Changing a minibinder against an archaeal CoA-binding protein

The target was a CoA-binding protein from Archaea, possibly a single domain of a larger chain. Its sequence was: MMSIEDILLNTKKIAVIGASKDRTKPSRSVMRYLMRHGYICYPVNPTADYIGGIKAYKSILDIPDEIDVADVFLPSEKVMDVIDDIVKKGVKVLWLQEGIINEKAAEIARAHGIEVVMDKCMMKEHVKLRKEGKIESRPVLQDIPDDF

The site spanned two helical stretches and nearby loops. It was rich in arginine and lysine, with a small hydrophobic patch and a pair of aspartates near the C terminus.

The starting design was a 94-residue minibinder: SEEQREFARILKNKLDEIEEAAEIYFVNISSSSSGGSGDTEKLRSLLLRFFDRIRRYRRELDELDENGELDEEVFEEFEERLADLREELERRFQ

In silico complex, binder last:
């Protein structure tokens, strides 16, 4: 079982499932932060071709790269709609953001060897560990549009 | 010069800390389920304008760094501007 510190140190490619077209939503803040700290974010939204000027994918399966973390911003009851695709993609970690808890999806992920984090914000955990001196920011690897 | 690179590093770190604090406020406001949705939207709009200011300051700093214009006087002036920005953030969104 990986700690949050281990997850943050050993992952880079993040699928942001439920990424919003609306700049004011938590998914956008978390994406801005992660991209600035050396993660590569792939927005997933079934109704958008682009999120904030970054190419978006209809499904995690459409992403042409390996994905380390499925970072989920869907309502708890909708997580089951995407769990099979997440498992099929073969991510290392299923991360359900703040306020999102789905024990059934977690059970499915764990049965396939996927680490699960629930009800935590990737940004807030990264900030906490950085301020504690346990992790460091990494170089930016992705162009971040000015108004993202 | 070595001194100007250090000035740029210091200012970029301070701006990053301001932006980080703002992002945390943004997520906290966005996660609120309180009945005051109109007030929440106004706070989000104000915070978005704050991000626009952060981006403008970052562009200005990058230009000063690239052009070699970040001497001690410019550094001190910019540092004061960042301190004012940080204080404003905490005053408005604390």
């Amino acid at each position: 079982m990986m700690s949050i510190e281990d997850i943050l140190l050993n992952t880079k490619k993040i699928a942001v499932i439920g990424a919003s077209k609306d700049r004011t939503k938590p998914s956008r803040s978390v994406m801005r932060y992660l991209m600035r700290h050396g993660y590569i974010c792939y927005p997933v939204n079934p109704t958008a071709d682009y999120i904030g000027g970054i190419k978006a994918y209809k499904s995690i399966l459409d992403i042409p790269d390996e994905i380390d973390v499925a970072d989920v911003f869907l309502p708890s009851e909708k997580v089951m709609d995407v769990i099979d695709d997440i498992v099929k993609k073969g991510v290392k970690v299923l991360w359900l953001q703040e306020g999102i808890i789905n024990e059934k999806a977690a059970e499915i992920a764990r049965a396939h060897g996927i680490e699960v984090v629930m009800d935590k914000c990737m940004m807030k955990e990264h900030v906490k560990l950085r301020k504690e001196g346990k992790i460091e920011s990494r170089p930016v690897l992705q162009d971040i549009p000015d108004d993202f | 010069s070595e001194e100007q690179r250090e000035f740029a590093r210091i200012l970029k770190n301070k701006l990053d800390e301001i932006e980080e604090a703002a992002e945390i406020y943004f997520v906290n406001i966005s996660s609120s389920s309180s009945g005051g949705s109109g007030d929440t939207e106004k706070l989000r709009s104000l915070l978005l304008r704050f991000f626009d200011r952060i981006r403008r300051y970052r562009r200005e700093l990058d230009e000063l760094d690239e052009n070699g214009e970040l001497d001690e006087e410019v550094f001190e002036e910019f540092e004061e501007r960042l301190a004012d920005l940080r204080e404003e953030l905490e005053r408005r969104f604390q």

None of these binders was made or assayed, and all structures and binding effects were computed. At the start, the binder's first helix set Asp16 and Glu19 against target Arg36, Glu20 against Arg130 and Lys131, and Glu23 against Ser29 and Arg32. Binder Ile24 and Val27 rested on target Val127 and Met123, respectively. The second helix reached the target loops carrying Arg23, Thr24 and Asp146. Each step was built on the best design so far, the current lead, and compared with it.

The first step was R55S, and its predicted outcome against the starting design was a loss. Arg55, on the binder's second helix, had lain against target Asp146 and hydrogen-bonded to its backbone, despite the like charge of target Arg23 nearby. Serine made no steady contact. The binder shifted, and its Phe26, Arg44 and Leu48 all left target Thr24, suggesting that the long side chain had helped to seat this version of the helix.

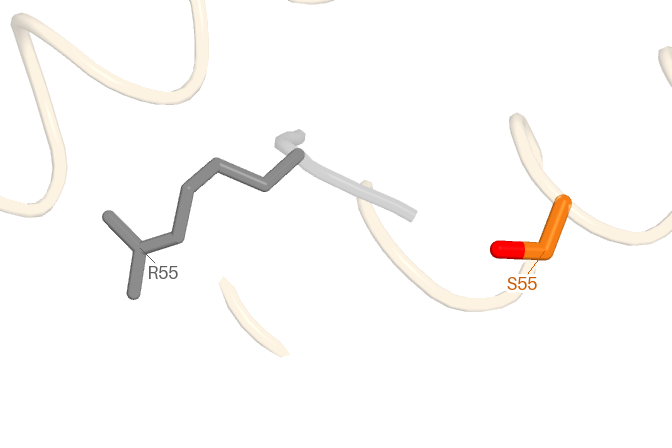
R55S with the old binder laid onto the new pose and no target residue near enough to draw; close-ups show the old side chain in gray, the new one in orange and target residues in blue. Throughout, dashed lines are the polar contacts of just the one model drawn; a bond that most other predictions lack is treated as absent in the text.

When N28Y was introduced into the first helix, modelled binding weakened. The binder's Asn28 had hydrogen-bonded to target Lys124, whereas tyrosine only leaned against it. Binder Ser31 picked up a hydrogen bond to that lysine, but Asp16 lost its salt bridge to target Arg36. The bulky ring may have disturbed the fit along the helix.

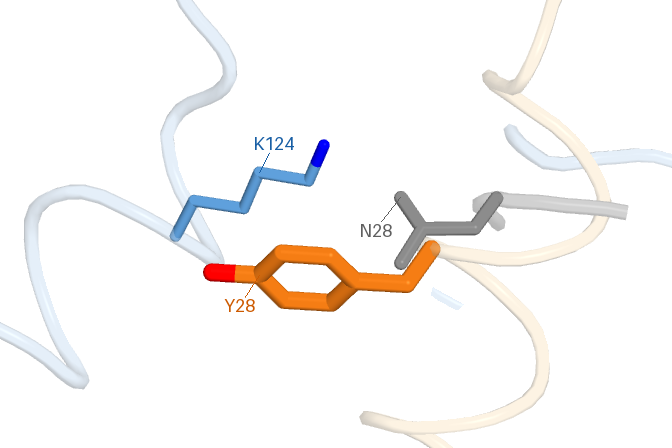
N28Y beside target Lys124.

E23D came out far ahead of the current lead in the prediction. Aspartate kept the hydrogen bond to target Ser29 and the salt bridge to Arg32, while giving up glutamate's contact with Met123. Binder Glu19 now paired with Arg32 as well. Aspartate is one methylene shorter, so it probably delivered the same charge with less flexibility and a better fit between the helices. This design became the current lead.

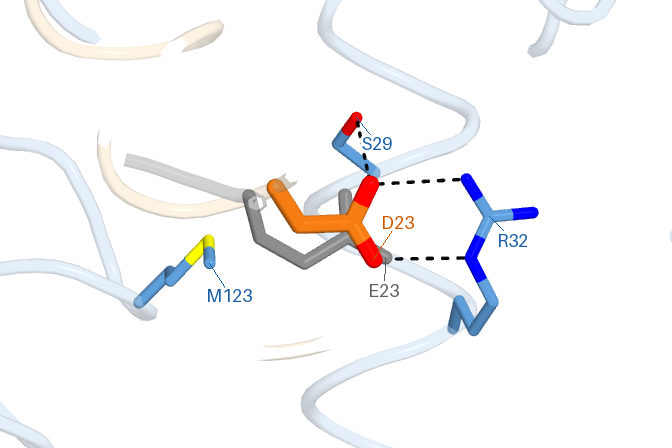
E23D with target Ser29, Arg32 and Met123.

According to the prediction, D23N made the binder far worse at holding the target. No reliable bound arrangement emerged, so there were no new contacts to read. Asparagine is nearly the size of aspartate and can still hydrogen-bond, but it cannot form a salt bridge, which points to the charge facing target Arg32 as an important contribution.

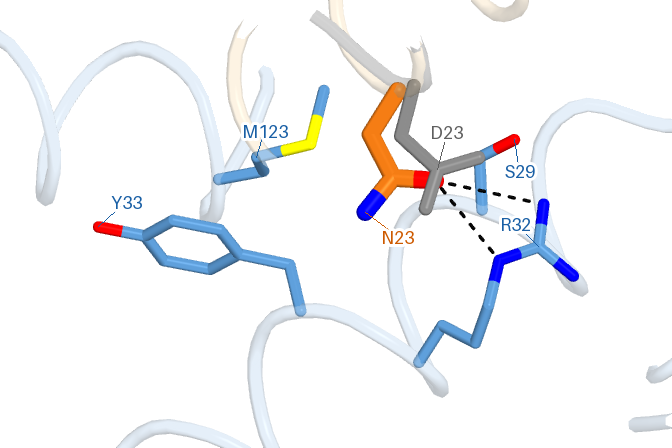
D23N among target Ser29, Arg32, Tyr33 and Met123.

For I24K, the computed outcome was a large loss. In the current lead, the binder's Ile24 sat on target Met123 and Val127; with lysine there, the binder could not be placed with confidence. A positive charge is presumably a poor match for a greasy patch in an already basic surface.

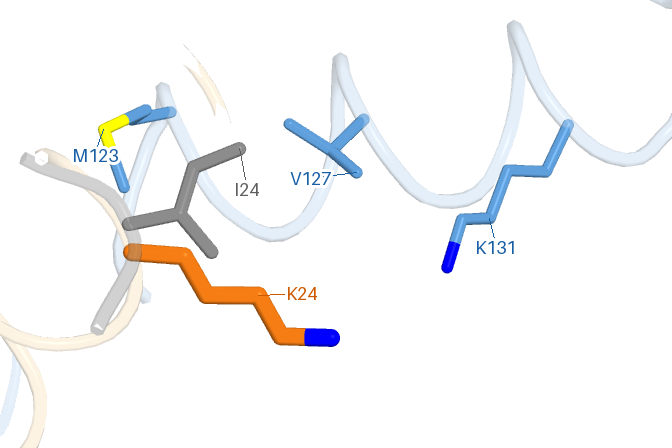
I24K near target Met123, Val127 and Lys131.

With L48E in the second helix, predicted binding fell sharply. The binder's Leu48 had rested on target Thr24, but glutamate found no lasting partner. The pose moved, pulling binder Phe26 off Thr24 and Val27 off Lys124. Even on this basic target an added acid did not help, perhaps because this spot called for nonpolar packing.

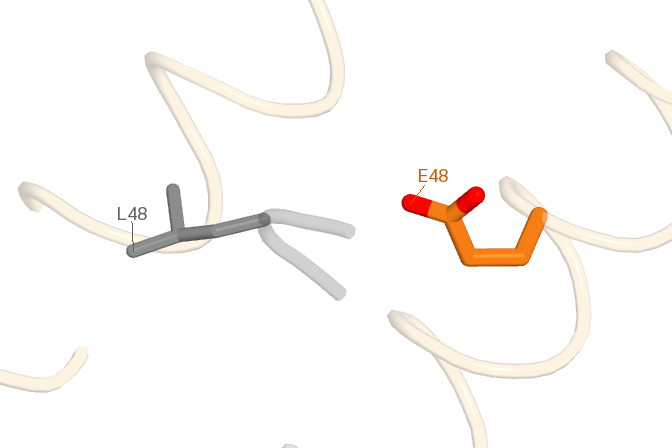
L48E with the old binder laid onto the new pose and no target residue close enough to draw.

D62R was computed to finish ahead of the current lead. Asp62, further along the binder's second helix, had been close to target Asp146, one negative charge facing another. Arginine turned that pairing into a salt bridge, and binder Arg55 gained contact with target Asp147. Replacing repulsion with attraction is the likely explanation. The current lead now carried E23D and D62R.

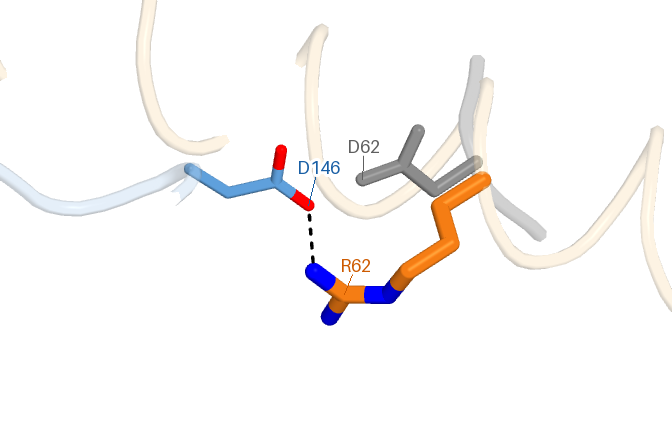
D62R opposite target Asp146.

By the prediction, D16E left the binder about as good at holding the target as before. Glutamate still lay against target Arg36 but lacked the salt bridge that aspartate had made. That bridge seemed dispensable here, possibly because binder Glu19 also paired with Arg36. Asp16 was kept.

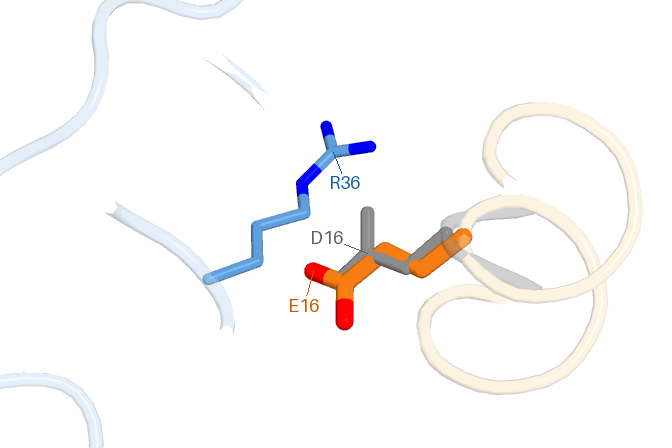
D16E beside target Arg36.

The modelled outcome for S31W was a wash. The binder's Ser31 had touched target Glu98 and hydrogen-bonded to Lys124. Tryptophan gave up that bond and spread across target Pro26, Phe73, Gln97 and Glu98. There was room for a large ring at this end of the first helix, but the added packing may only have offset what was lost, and the serine stayed.

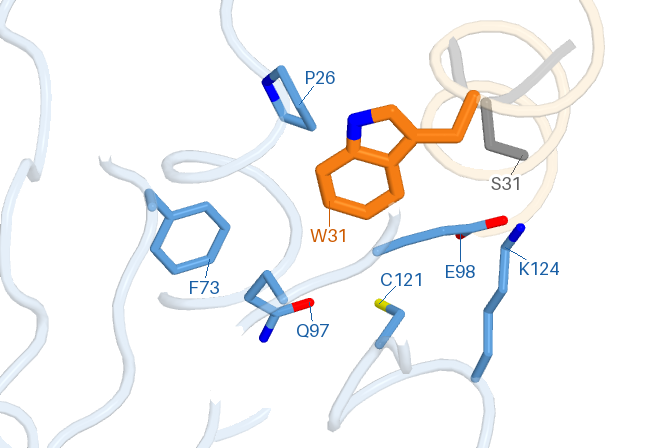
S31W among target Pro26, Phe73, Gln97, Glu98, Cys121 and Lys124.

When D23H was introduced, expected binding became much weaker, and no trustworthy complex was obtained. Histidine is bulkier than aspartate and has no negative charge to offer target Arg32. As with asparagine, the ability to hydrogen-bond was apparently not enough.

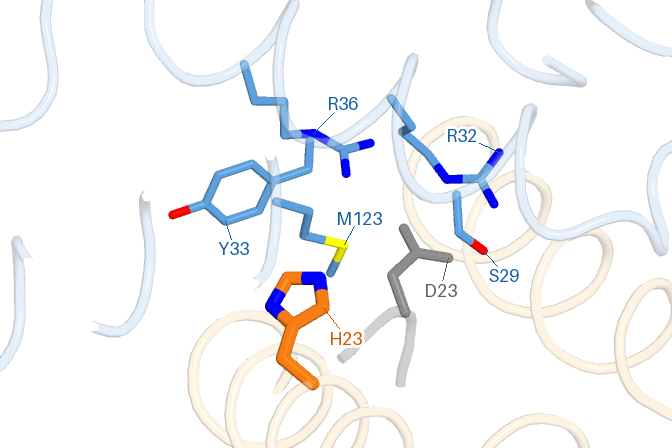
D23H laid onto the earlier design's pose, with target Ser29, Arg32, Tyr33, Arg36 and Met123.

R55A landed far behind the current lead in the calculation. The binder's Arg55 had by now been lying against target Arg23 and Asp147, and alanine held on to neither. Much as in the first step, the binder slid, its Arg44 and Leu48 left target Thr24, and its Glu88 paired with target Arg23. Losing contact at position 55 again seemed to unseat the second helix.

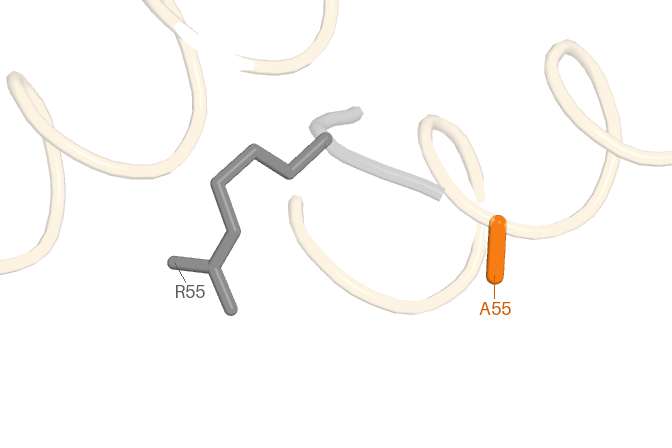
R55A with the old binder laid onto the new pose and no target residue within drawing range.

Together, Y25A and V27L were predicted to make the binder far worse at holding the target. Binder position 25 had no steady target contact with either residue. Val27 had sat on target Met123 and Lys124, while leucine lay on Pro26 and Ser29 instead. The leucine may have fitted badly, or the tyrosine may have supported the binder's own fold; the two effects could not be separated.

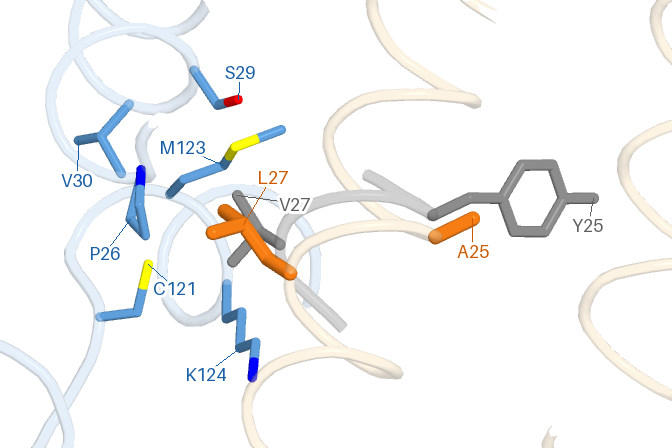
V27L and Y25A, with target Pro26, Ser29, Val30, Cys121, Met123 and Lys124.

For the pair D23M and F26L, the predicted outcome was a loss. Binder Met23 lay on target Ser29, Tyr33 and Met123, without aspartate's hydrogen bond or salt bridge, while Leu26 touched target Thr24 as phenylalanine had. The setback was milder than with asparagine or histidine, so hydrophobic packing may have partly replaced the charge, though neither change was tried alone.

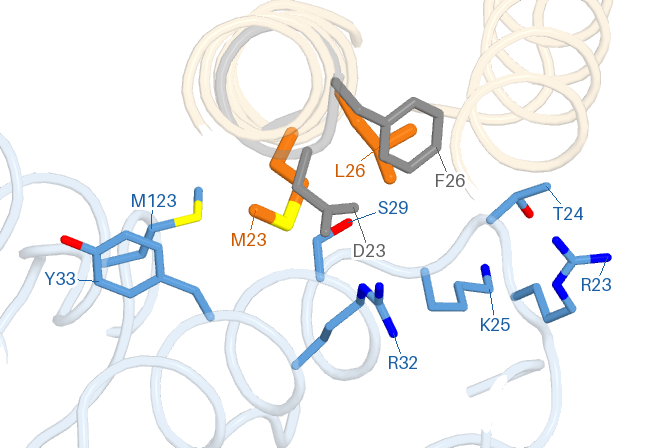
D23M and F26L, with target residues including Thr24, Ser29, Arg32, Tyr33 and Met123.

When E19M and D23E went in together, computed binding weakened greatly. Binder Met19 still touched target Arg32 but lost glutamate's salt bridges to Arg32 and Arg36. Glu23 paired with both arginines but lacked the hydrogen bond to Ser29, and binder Asp16 lost its bridge to Arg36. The result agreed with the earlier preference for aspartate at 23, leaving the methionine's share unknown.

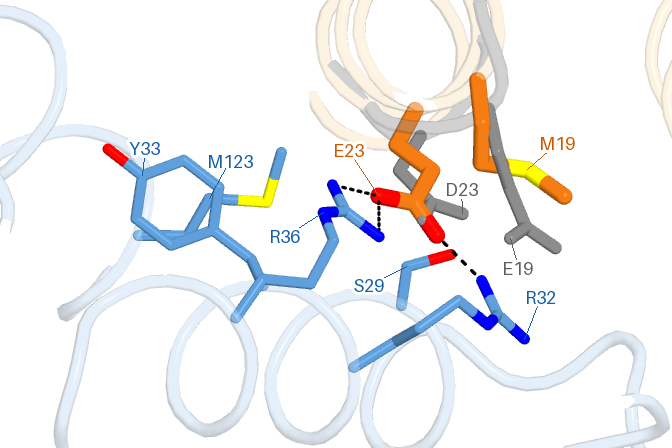
D23E and E19M, with target Ser29, Arg32, Tyr33, Arg36 and Met123.

R58Q was predicted to fall far behind the current lead. The binder's Arg58 had been near the like charge of target Arg36, but it also lay against Asp146. Glutamine made no steady contact, and the pose shifted, taking binder Phe26 and Arg44 off target Thr24. The arginine's hold on the acidic loop probably outweighed any repulsion.

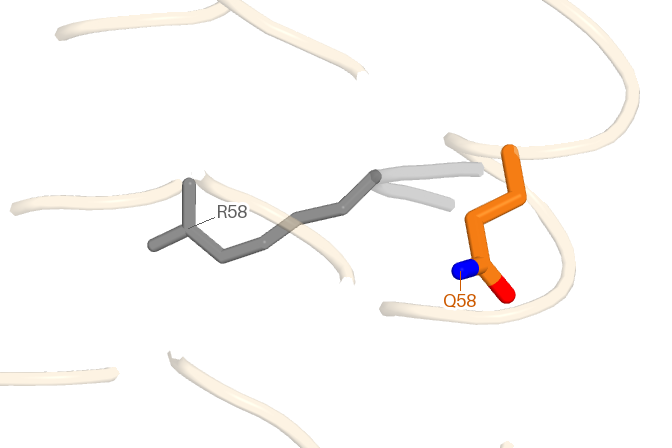
R58Q with the old binder laid onto the new pose and no target residue near enough to show.

According to the prediction, R44L and R55S together made the binder better at holding the target. Binder Arg44 had hydrogen-bonded to target Thr24, which leucine only grazed. Ser55 hydrogen-bonded to the backbone of target Asp146 and touched Asp147, and binder Leu48 moved from Thr24 onto Arg23. Removing two arginines may have eased repulsion from the basic surface. R55S alone had been a loss in the starting design, where serine made no steady contact, so its value seemed to depend on context. That context included E23D and D62R as well as R44L, and neither new change could be credited alone. Both were kept.

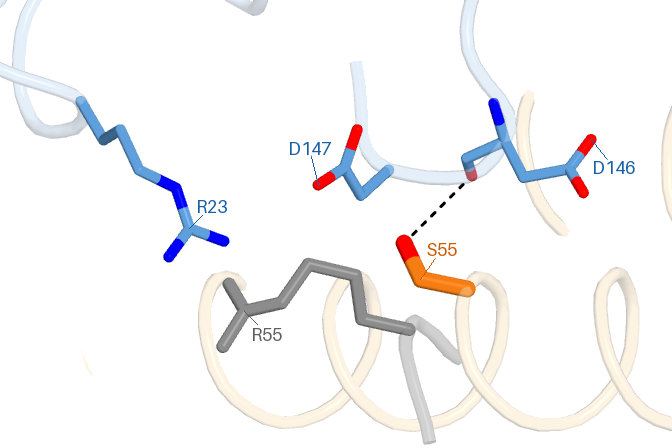
R55S with target Arg23, Asp146 and Asp147.

The best design overall carried E23D, R44L, R55S and D62R. It was predicted to bind far better than the start, with a confidently modelled interface. Its sequence was: SEEQREFARILKNKLDEIEEAADIYFVNISSSSSGGSGDTEKLLSLLLRFFDRISRYRRELRELDENGELDEEVFEEFEERLADLREELERRFQ

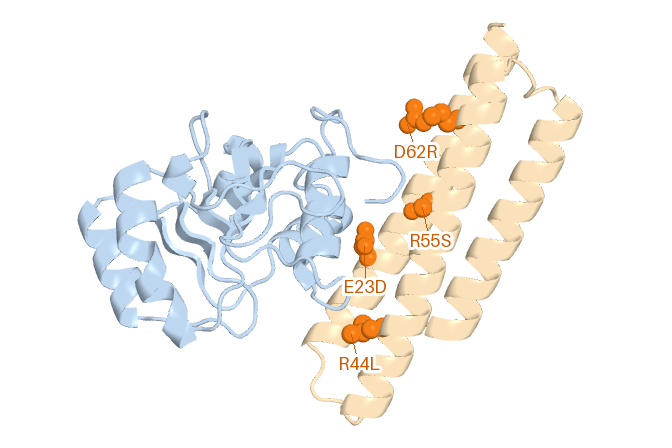
The whole final complex, with the target in pale blue, the binder in pale orange and the side chains that differ from the start as orange spheres.

For this target, the predictions favored a first helix with a short acid at position 23, meeting target Ser29 and Arg32, and a nonpolar residue at 24 over Met123 and Val127. Acids at 16, 19 and 20 accompanied them, facing the target's arginines, although only 16 was changed alone. Valine at 27 was the safer choice, asparagine was preferred to tyrosine at 28, and a large ring at 31 added no advantage.

On the second helix, they favored leucine at 48 by the target's Arg23 and Thr24 loop, and arginines at 58 and 62 by Asp146. Position 55 did best when it stayed in touch with that acidic loop, through arginine or, in the final context with Leu44, serine. They disfavored longer or uncharged residues at 23, lysine on the hydrophobic patch, an acid at 48 or 62, and changes that left 55 or 58 without a partner.